# Shaping an antibody interface with the molybdopterin synthase sulfur carrier subunit

The starting design is an antibody Fv whose heavy-chain (HC) and light-chain (LC) loops rest against helices and adjoining loops of the molybdopterin synthase sulfur carrier subunit from Bacillaceae. All structures and outcomes here are computed, and none comes from an experiment.

Target: MITLLFFAYLKEAIGKERLQLDASSMTVKELKQQLVSDYGFDLQHVMVAVNEEYATDDRVLQAGDIVAFIPPVSGG

Starting design: VH: DVQLQESGPSLVKPSQTLSLTCSVTGDSVTSGLWSWIRKFPGNRLEYMGFVKYDGSTNYNPSLKSRISITRDTSKNQYYLDLNSVTTEDTATYYCANLAKAYWGQGTLVTVSA VL: DIVLTQSPATLSVTPGNSVSLSCRASQSVDTNLHWYQQKSHESPRLLIKYVKTLESGIPSRFSGSGSGTDFTLSINSVETEDFGMYFCQQRPGGSITFGGGTKLEIK

Numbering is sequential along each chain and follows no antibody scheme. Binder residues carry HC or LC, and unprefixed residues belong to the target.

HC Ser31, HC Gly32 and HC Lys52 hydrogen-bond to the backbones of Ile14, Ala13 and Gly40, respectively. HC Leu33 lies against Asp38 through Gly40, and HC Tyr53 against Ala13 and Phe41. Asp38 also meets HC Ala99, LC Tyr50 and LC Arg91. Each candidate is compared with the parent sequence, the best design so far.

## The heavy-chain loops and the rim around Asp38

What does HC p.Ser31Arg/p.Gly32Met/p.Ala99Gly do?

Result: The combination is predicted to be helpful and becomes the parent sequence. In CDR-H1, HC Arg31 packs against Ile14 and Gly15, and HC Met32 against Tyr39, replacing the old hydrogen bonds to the backbone. HC Gly99 in CDR-H3 only grazes Asp38, and HC Tyr53 leaves Phe41. The longer side chains may cover more surface, but no swap can take individual credit.

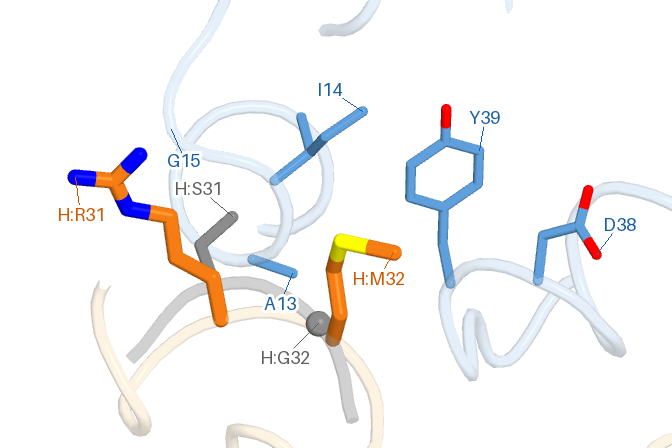
HC p.Ser31Arg/p.Gly32Met beside Ala13, Ile14, Gly15 and Tyr39, with old side chains gray, new ones orange and target residues blue. Only one of the repeated predictions is pictured each time, with dashes for its possible hydrogen bonds; the text counts only contacts that most of the models share.

How does HC p.Met32Glu/p.Lys52Gln with LC p.Arg91Ala fare?

Result: It underperforms badly in silico, with no reliable placement on the target. In the parent sequence, HC Met32 touches Tyr39, HC Lys52 bonds to Gly40, and LC Arg91 bonds to Ser37 and pairs with Asp38. Removing that salt bridge while adding an acid nearby plausibly suits this region poorly.

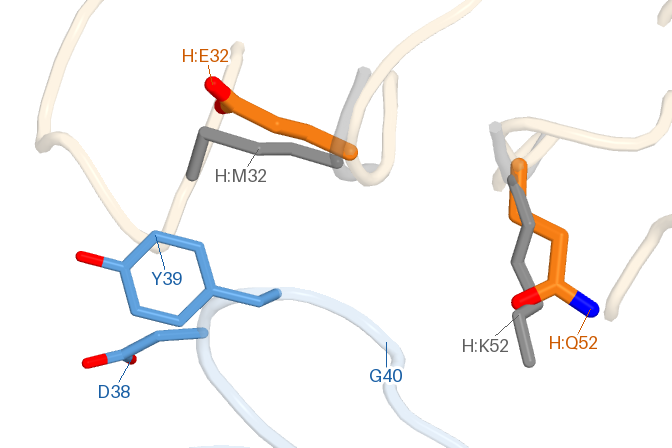
HC p.Met32Glu/p.Lys52Gln overlaid on the parent pose, near Asp38, Tyr39 and Gly40.

What follows from HC p.Tyr53Arg/p.Lys100Arg with LC p.Tyr50Asp?

Result: These swaps are predicted to be very harmful, and the pose is uncertain. They remove the HC Tyr53 ring from Ala13 and Gly40, and the LC Tyr50 ring from Gln34 and Asp38. The new aspartate could repel Asp38, while HC Arg100 preserves a positive charge that sits near Lys16 in the parent sequence.

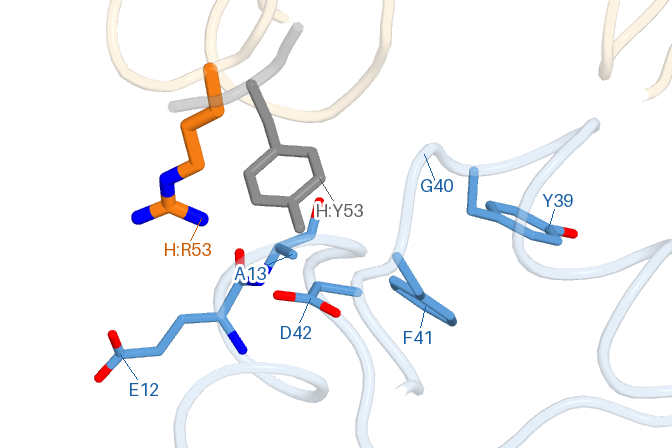
HC p.Tyr53Arg overlaid on the parent pose, near Ala13, Gly40 and Phe41.

And HC p.Met32Lys/p.Tyr53Ile?

Result: In silico, this candidate underperforms by a wide margin. No dependable pose emerges. Lysine brings charge to where methionine meets Tyr39, and isoleucine lacks the flat ring and hydroxyl that HC Tyr53 offers around Ala13 and Gly40. Either could be responsible.

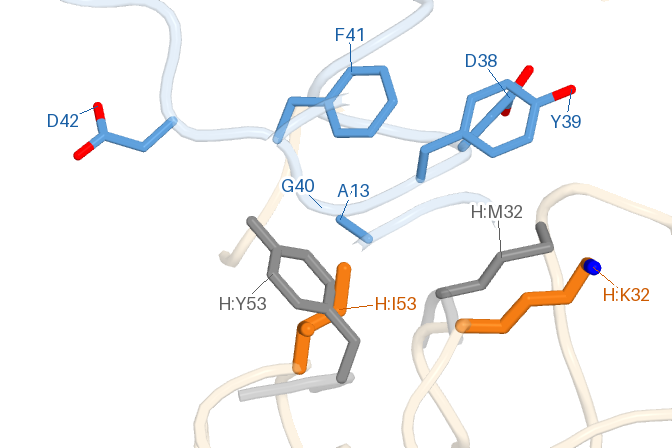
HC p.Met32Lys/p.Tyr53Ile overlaid on the parent pose, near Ala13, Tyr39 and Gly40.

## CDR-L1 and the contacts across the interface

What happens with HC p.Arg31Lys and LC p.Asn32Asp?

Result: The pair is predicted to be harmless but brings no clear gain, so the parent sequence stays. HC Lys31 covers Ile14 and Gly15 as arginine does, and reaches Ala13 too. LC Asp32 bonds to Ser37, where asparagine only brushes Gln33, and HC Tyr53 regains Phe41. Both swaps roughly preserve shape, which may explain the tolerance.

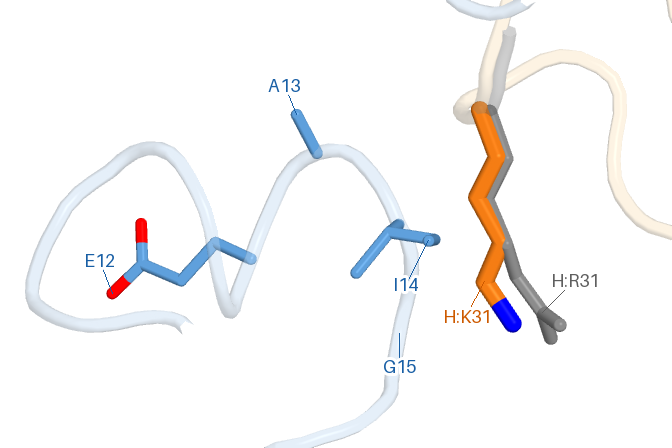
HC p.Arg31Lys beside Ala13, Ile14 and Gly15.

How about HC p.Thr30Ile with LC p.Asn32His?

Result: A very harmful effect is predicted, and the binder cannot be placed reliably. HC Thr30 and LC Asn32 only skim Ala13 and Gln33, respectively, so lost contacts explain little. Extra bulk might disturb the loops.

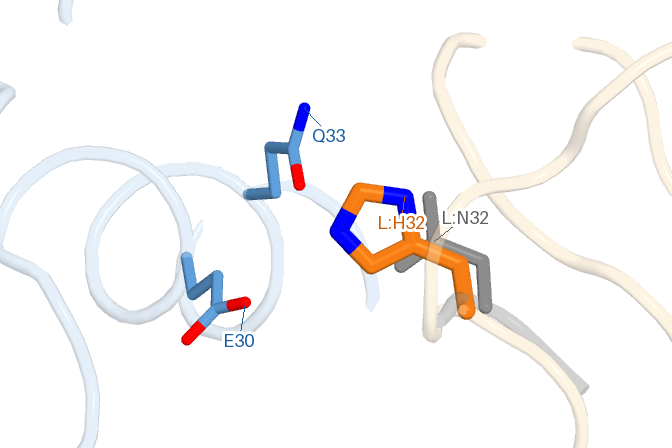
LC p.Asn32His overlaid on the parent pose, near Glu30 and Gln33.

What is the effect of HC p.Met32Leu/p.Tyr53Leu with LC p.Thr31Ile?

Result: The candidate greatly underperforms in silico and has no trustworthy pose. LC Thr31 has little contact with Glu30 to lose. The leucines replace a flexible methionine at Tyr39 and a hydrogen-bonding ring at Gly40, suggesting that hydrophobicity alone is insufficient here.

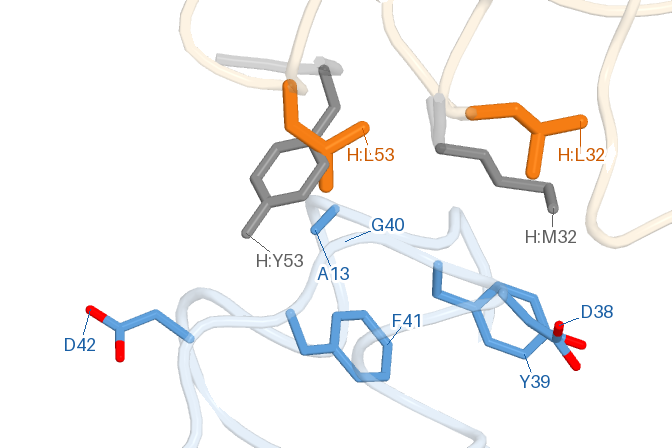
HC p.Met32Leu/p.Tyr53Leu overlaid on the parent pose, near Ala13, Tyr39 and Gly40.

Where does HC p.Lys52Asn with LC p.Tyr50Thr lead?

Result: Shortening both side chains is predicted to be harmful. The binder adopts a different pose, with HC Asn52 touching Leu19 and bonding to Tyr39 in place of lysine's hold on Gly40. LC Thr50 makes no lasting contact, whereas tyrosine engages Gln34 and Asp38. The original arrangement may depend on their reach.

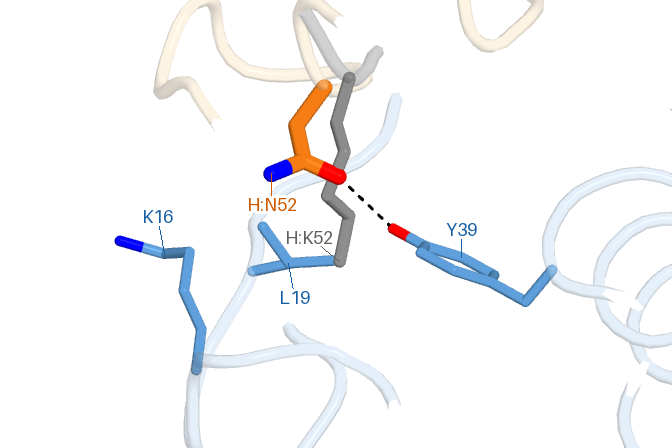
HC p.Lys52Asn near Lys16, Leu19 and Tyr39, with the parent binder overlaid on the new pose.

What comes of LC p.Asp30Glu/p.Pro92Phe?

Result: This candidate outperforms the parent sequence in silico and replaces it. LC Asp30 merely grazes Gln33, but LC Glu30 hydrogen-bonds to it and forms a salt bridge with Lys29. The extra methylene probably brings the acid within range. LC Phe92 in CDR-L3 adds a light touch on Gln33 where proline has no stable contact, and may contribute too.

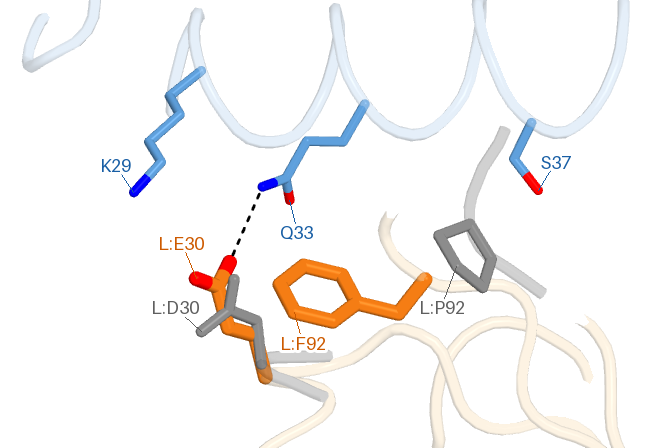
LC p.Asp30Glu/p.Pro92Phe beside Lys29, Gln33 and Ser37.

How does HC p.Leu33Phe with LC p.Thr31Ile/p.Tyr50Asp compare?

Result: The set is predicted to be severely harmful, leaving the pose unresolved. Phenylalanine may crowd the spot where HC Leu33 meets Tyr39 and Gly40. LC Ile31 alters a marginal contact with Glu30, and LC Asp50 again puts an acid where tyrosine bonds to Asp38.

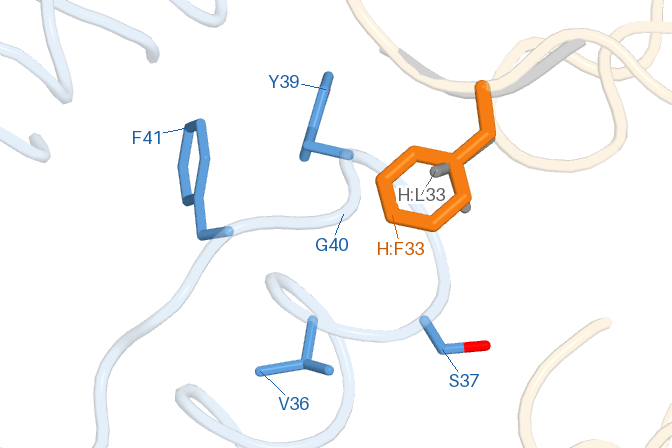
HC p.Leu33Phe overlaid on the parent pose, near Ser37, Tyr39 and Gly40.

## CDR-H2, the third loops and their neighbors

What about HC p.Asp54Asn with LC p.Gly93Asn?

Result: Together they are predicted to be helpful, giving a new parent sequence. Neither position contacts the target steadily, before or after. Elsewhere, HC Tyr53 gains Glu12, LC Asn32 bonds to Gln33, and HC Lys100 no longer sits close to the like-charged Lys16, although LC Tyr50 loses its bond to the Gln34 backbone. The benefit may come indirectly, through loop shape or reduced negative charge.

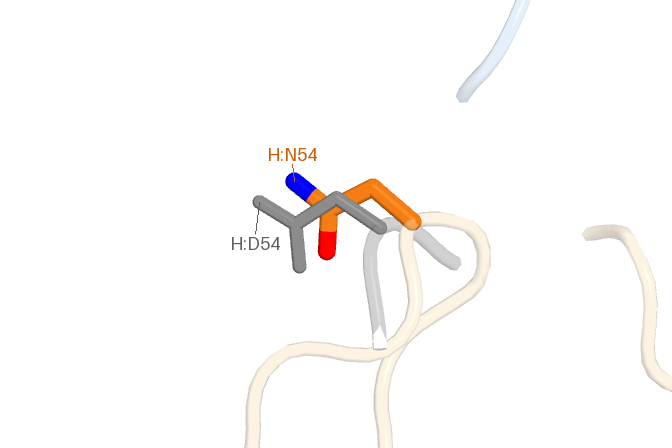
HC p.Asp54Asn, with no target residue near enough to draw.

What does HC p.Tyr53Trp/p.Gly99Lys bring?

Result: It underperforms sharply in silico. HC Trp53 keeps Ala13 and bonds to the Tyr39 backbone, but gives up Glu12 and Gly40. HC Lys99 presses against Asp38 and Tyr39, which glycine leaves almost untouched. HC Lys52 stops packing against Gly40, and LC Asn32 loses its Gln33 bond, suggesting that the added bulk displaces other contacts.

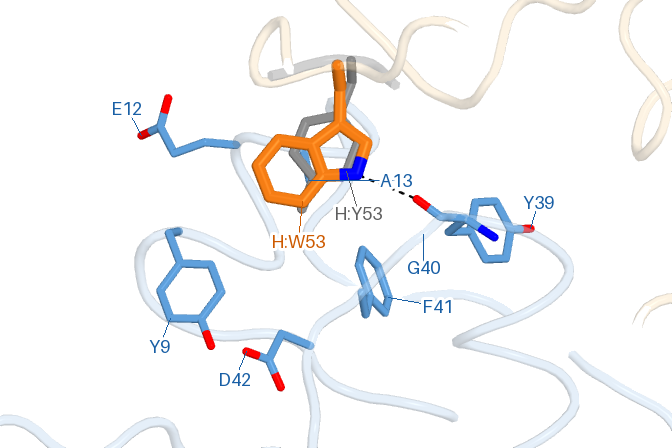
HC p.Tyr53Trp near Glu12, Ala13, Tyr39 and Gly40.

How does HC p.Thr30Ile with LC p.Phe92Arg perform?

Result: The prediction is strongly harmful. The faint contacts of HC Thr30 with Glu12 and LC Phe92 with Gln33 disappear. So do the Lys29 salt bridge, the HC Tyr53 contact with Glu12 and the LC Asn32 bond to Gln33. New bonds from LC Asn32 to Ser37 and LC Tyr50 to Gln34 apparently cannot compensate. These peripheral positions may help align their neighbors.

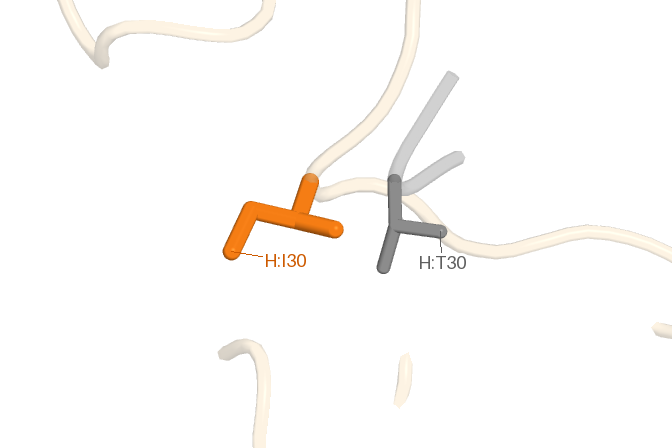
HC p.Thr30Ile, with no target residue in drawing range.

What happens under HC p.Leu33Asp/p.Gly99His?

Result: This pair underperforms heavily in silico, with no credible pose. Aspartate replaces leucine's nonpolar contact with Tyr39 and Gly40 by a charge close to Asp38. Histidine adds a ring where glycine may leave necessary room.

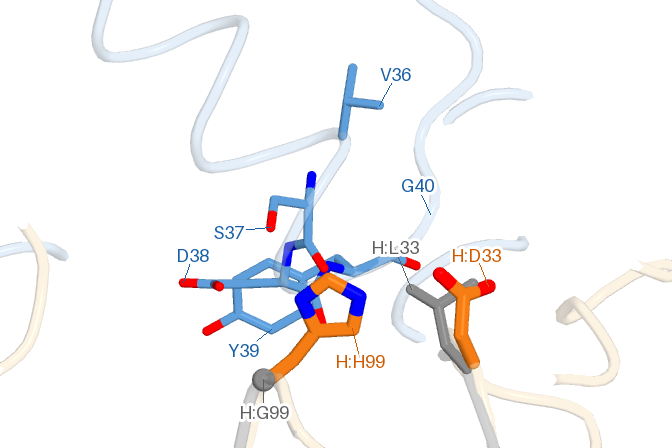
HC p.Leu33Asp/p.Gly99His overlaid on the parent pose, near Asp38, Tyr39 and Gly40.

What is the outcome of HC p.Gly99Arg with LC p.Asn32Ser?

Result: The swaps are predicted to be highly harmful. Unlike glycine, HC Arg99 forms a salt bridge with Asp38 and bonds to Tyr39. However, LC Ser32 trades the Gln33 bond for a slight touch on Ser37, LC Glu30 loses Lys29 and Gln33, and HC Tyr53 exchanges Glu12 for Phe41. Despite small gains elsewhere, the attractive new pairing seems to come with a poorer overall fit.

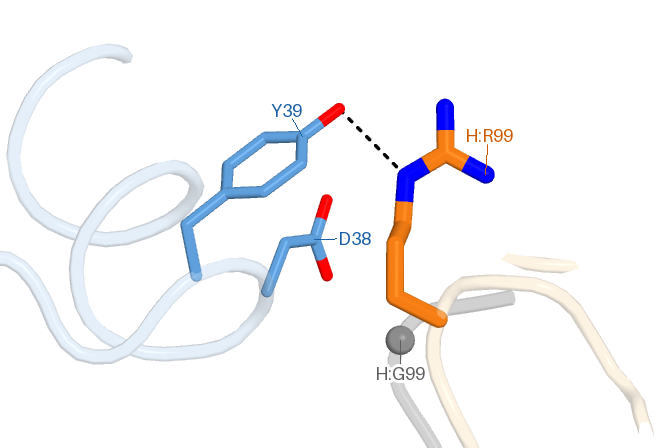
HC p.Gly99Arg beside Asp38 and Tyr39.

And HC p.Leu33Val/p.Tyr53Ile with LC p.Glu30Gly?

Result: In silico it underperforms drastically, and its placement is unreliable. Valine shortens the side chain facing Tyr39, isoleucine removes the ring spanning Glu12, Ala13 and Gly40, and glycine cannot pair with Lys29 or Gln33. Several supports probably weaken at once.

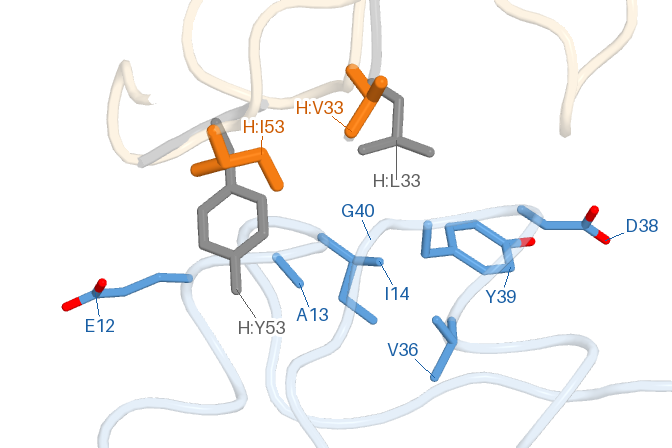
HC p.Leu33Val/p.Tyr53Ile overlaid on the parent pose, near Ala13, Tyr39 and Gly40.

What does HC p.Arg31Ser/p.Gly99Ala do?

Result: Restoring these starting residues is predicted to be very harmful. HC Ser31 only skims Glu12 through Gly15, where arginine packs against Ile14 and Gly15. HC Ala99 rests against Asp38, and LC Asn32 loses its Gln33 bond. Since HC Met32 remains, at least one of its original companion swaps appears to matter.

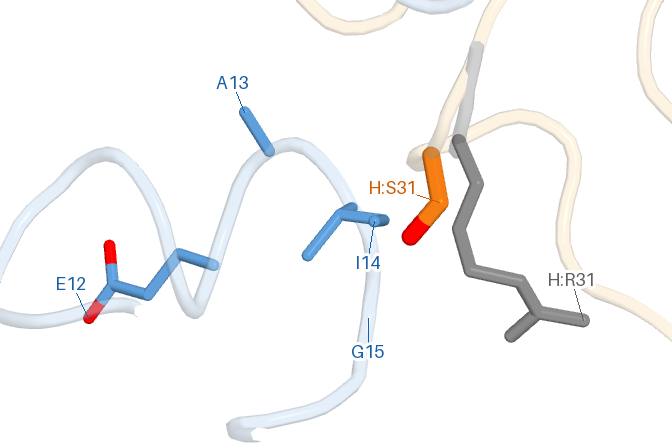
HC p.Arg31Ser beside Glu12, Ala13, Ile14 and Gly15.

## The whole interface

The best design carries HC p.Ser31Arg/p.Gly32Met/p.Asp54Asn/p.Ala99Gly and LC p.Asp30Glu/p.Pro92Phe/p.Gly93Asn. It far outperforms the starting design in silico, with a confidently modelled interface.

Final design: VH: DVQLQESGPSLVKPSQTLSLTCSVTGDSVTRMLWSWIRKFPGNRLEYMGFVKYNGSTNYNPSLKSRISITRDTSKNQYYLDLNSVTTEDTATYYCANLGKAYWGQGTLVTVSA VL: DIVLTQSPATLSVTPGNSVSLSCRASQSVETNLHWYQQKSHESPRLLIKYVKTLESGIPSRFSGSGSGTDFTLSINSVETEDFGMYFCQQRFNGSITFGGGTKLEIK

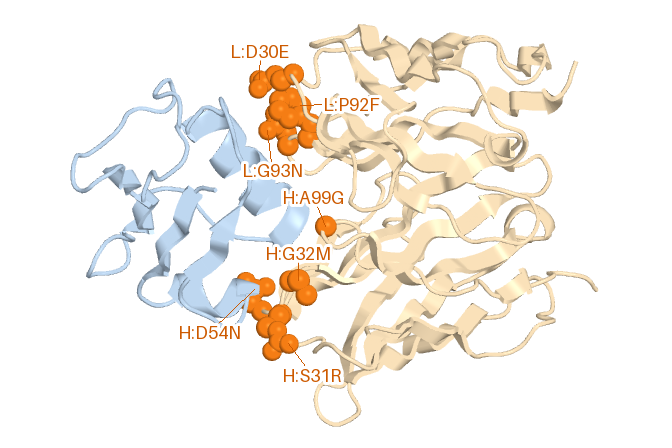
The final complex, with the target pale blue, the binder pale orange and the changed side chains as orange spheres.

Every candidate combines swaps, so the preferences at individual positions are inferences. On the heavy chain, the predictions favor a long side chain, arginine or perhaps lysine, at HC position 31 over Ile14 and Gly15. They favor HC Met32 and HC Leu33 against Tyr39, with the methionine's backbone bonding to Ala13. HC Lys52 supplies the reach to bond with Gly40, and HC Tyr53 a ring spanning Glu12, Ala13 and Gly40.

On the light chain, they favor charged and polar partners for the helix: LC Glu30 for Lys29 and Gln33, a compact LC Asn32 for Gln33, LC Tyr50 for Gln34 and Asp38, and LC Arg91 for Ser37 and Asp38. HC Asn54, LC Phe92 and LC Asn93 are also retained despite little direct contact.

The predictions disfavor new acids facing Asp38, replacing either interface tyrosine, and putting anything larger than glycine at HC position 99, even a side chain that gains a salt bridge.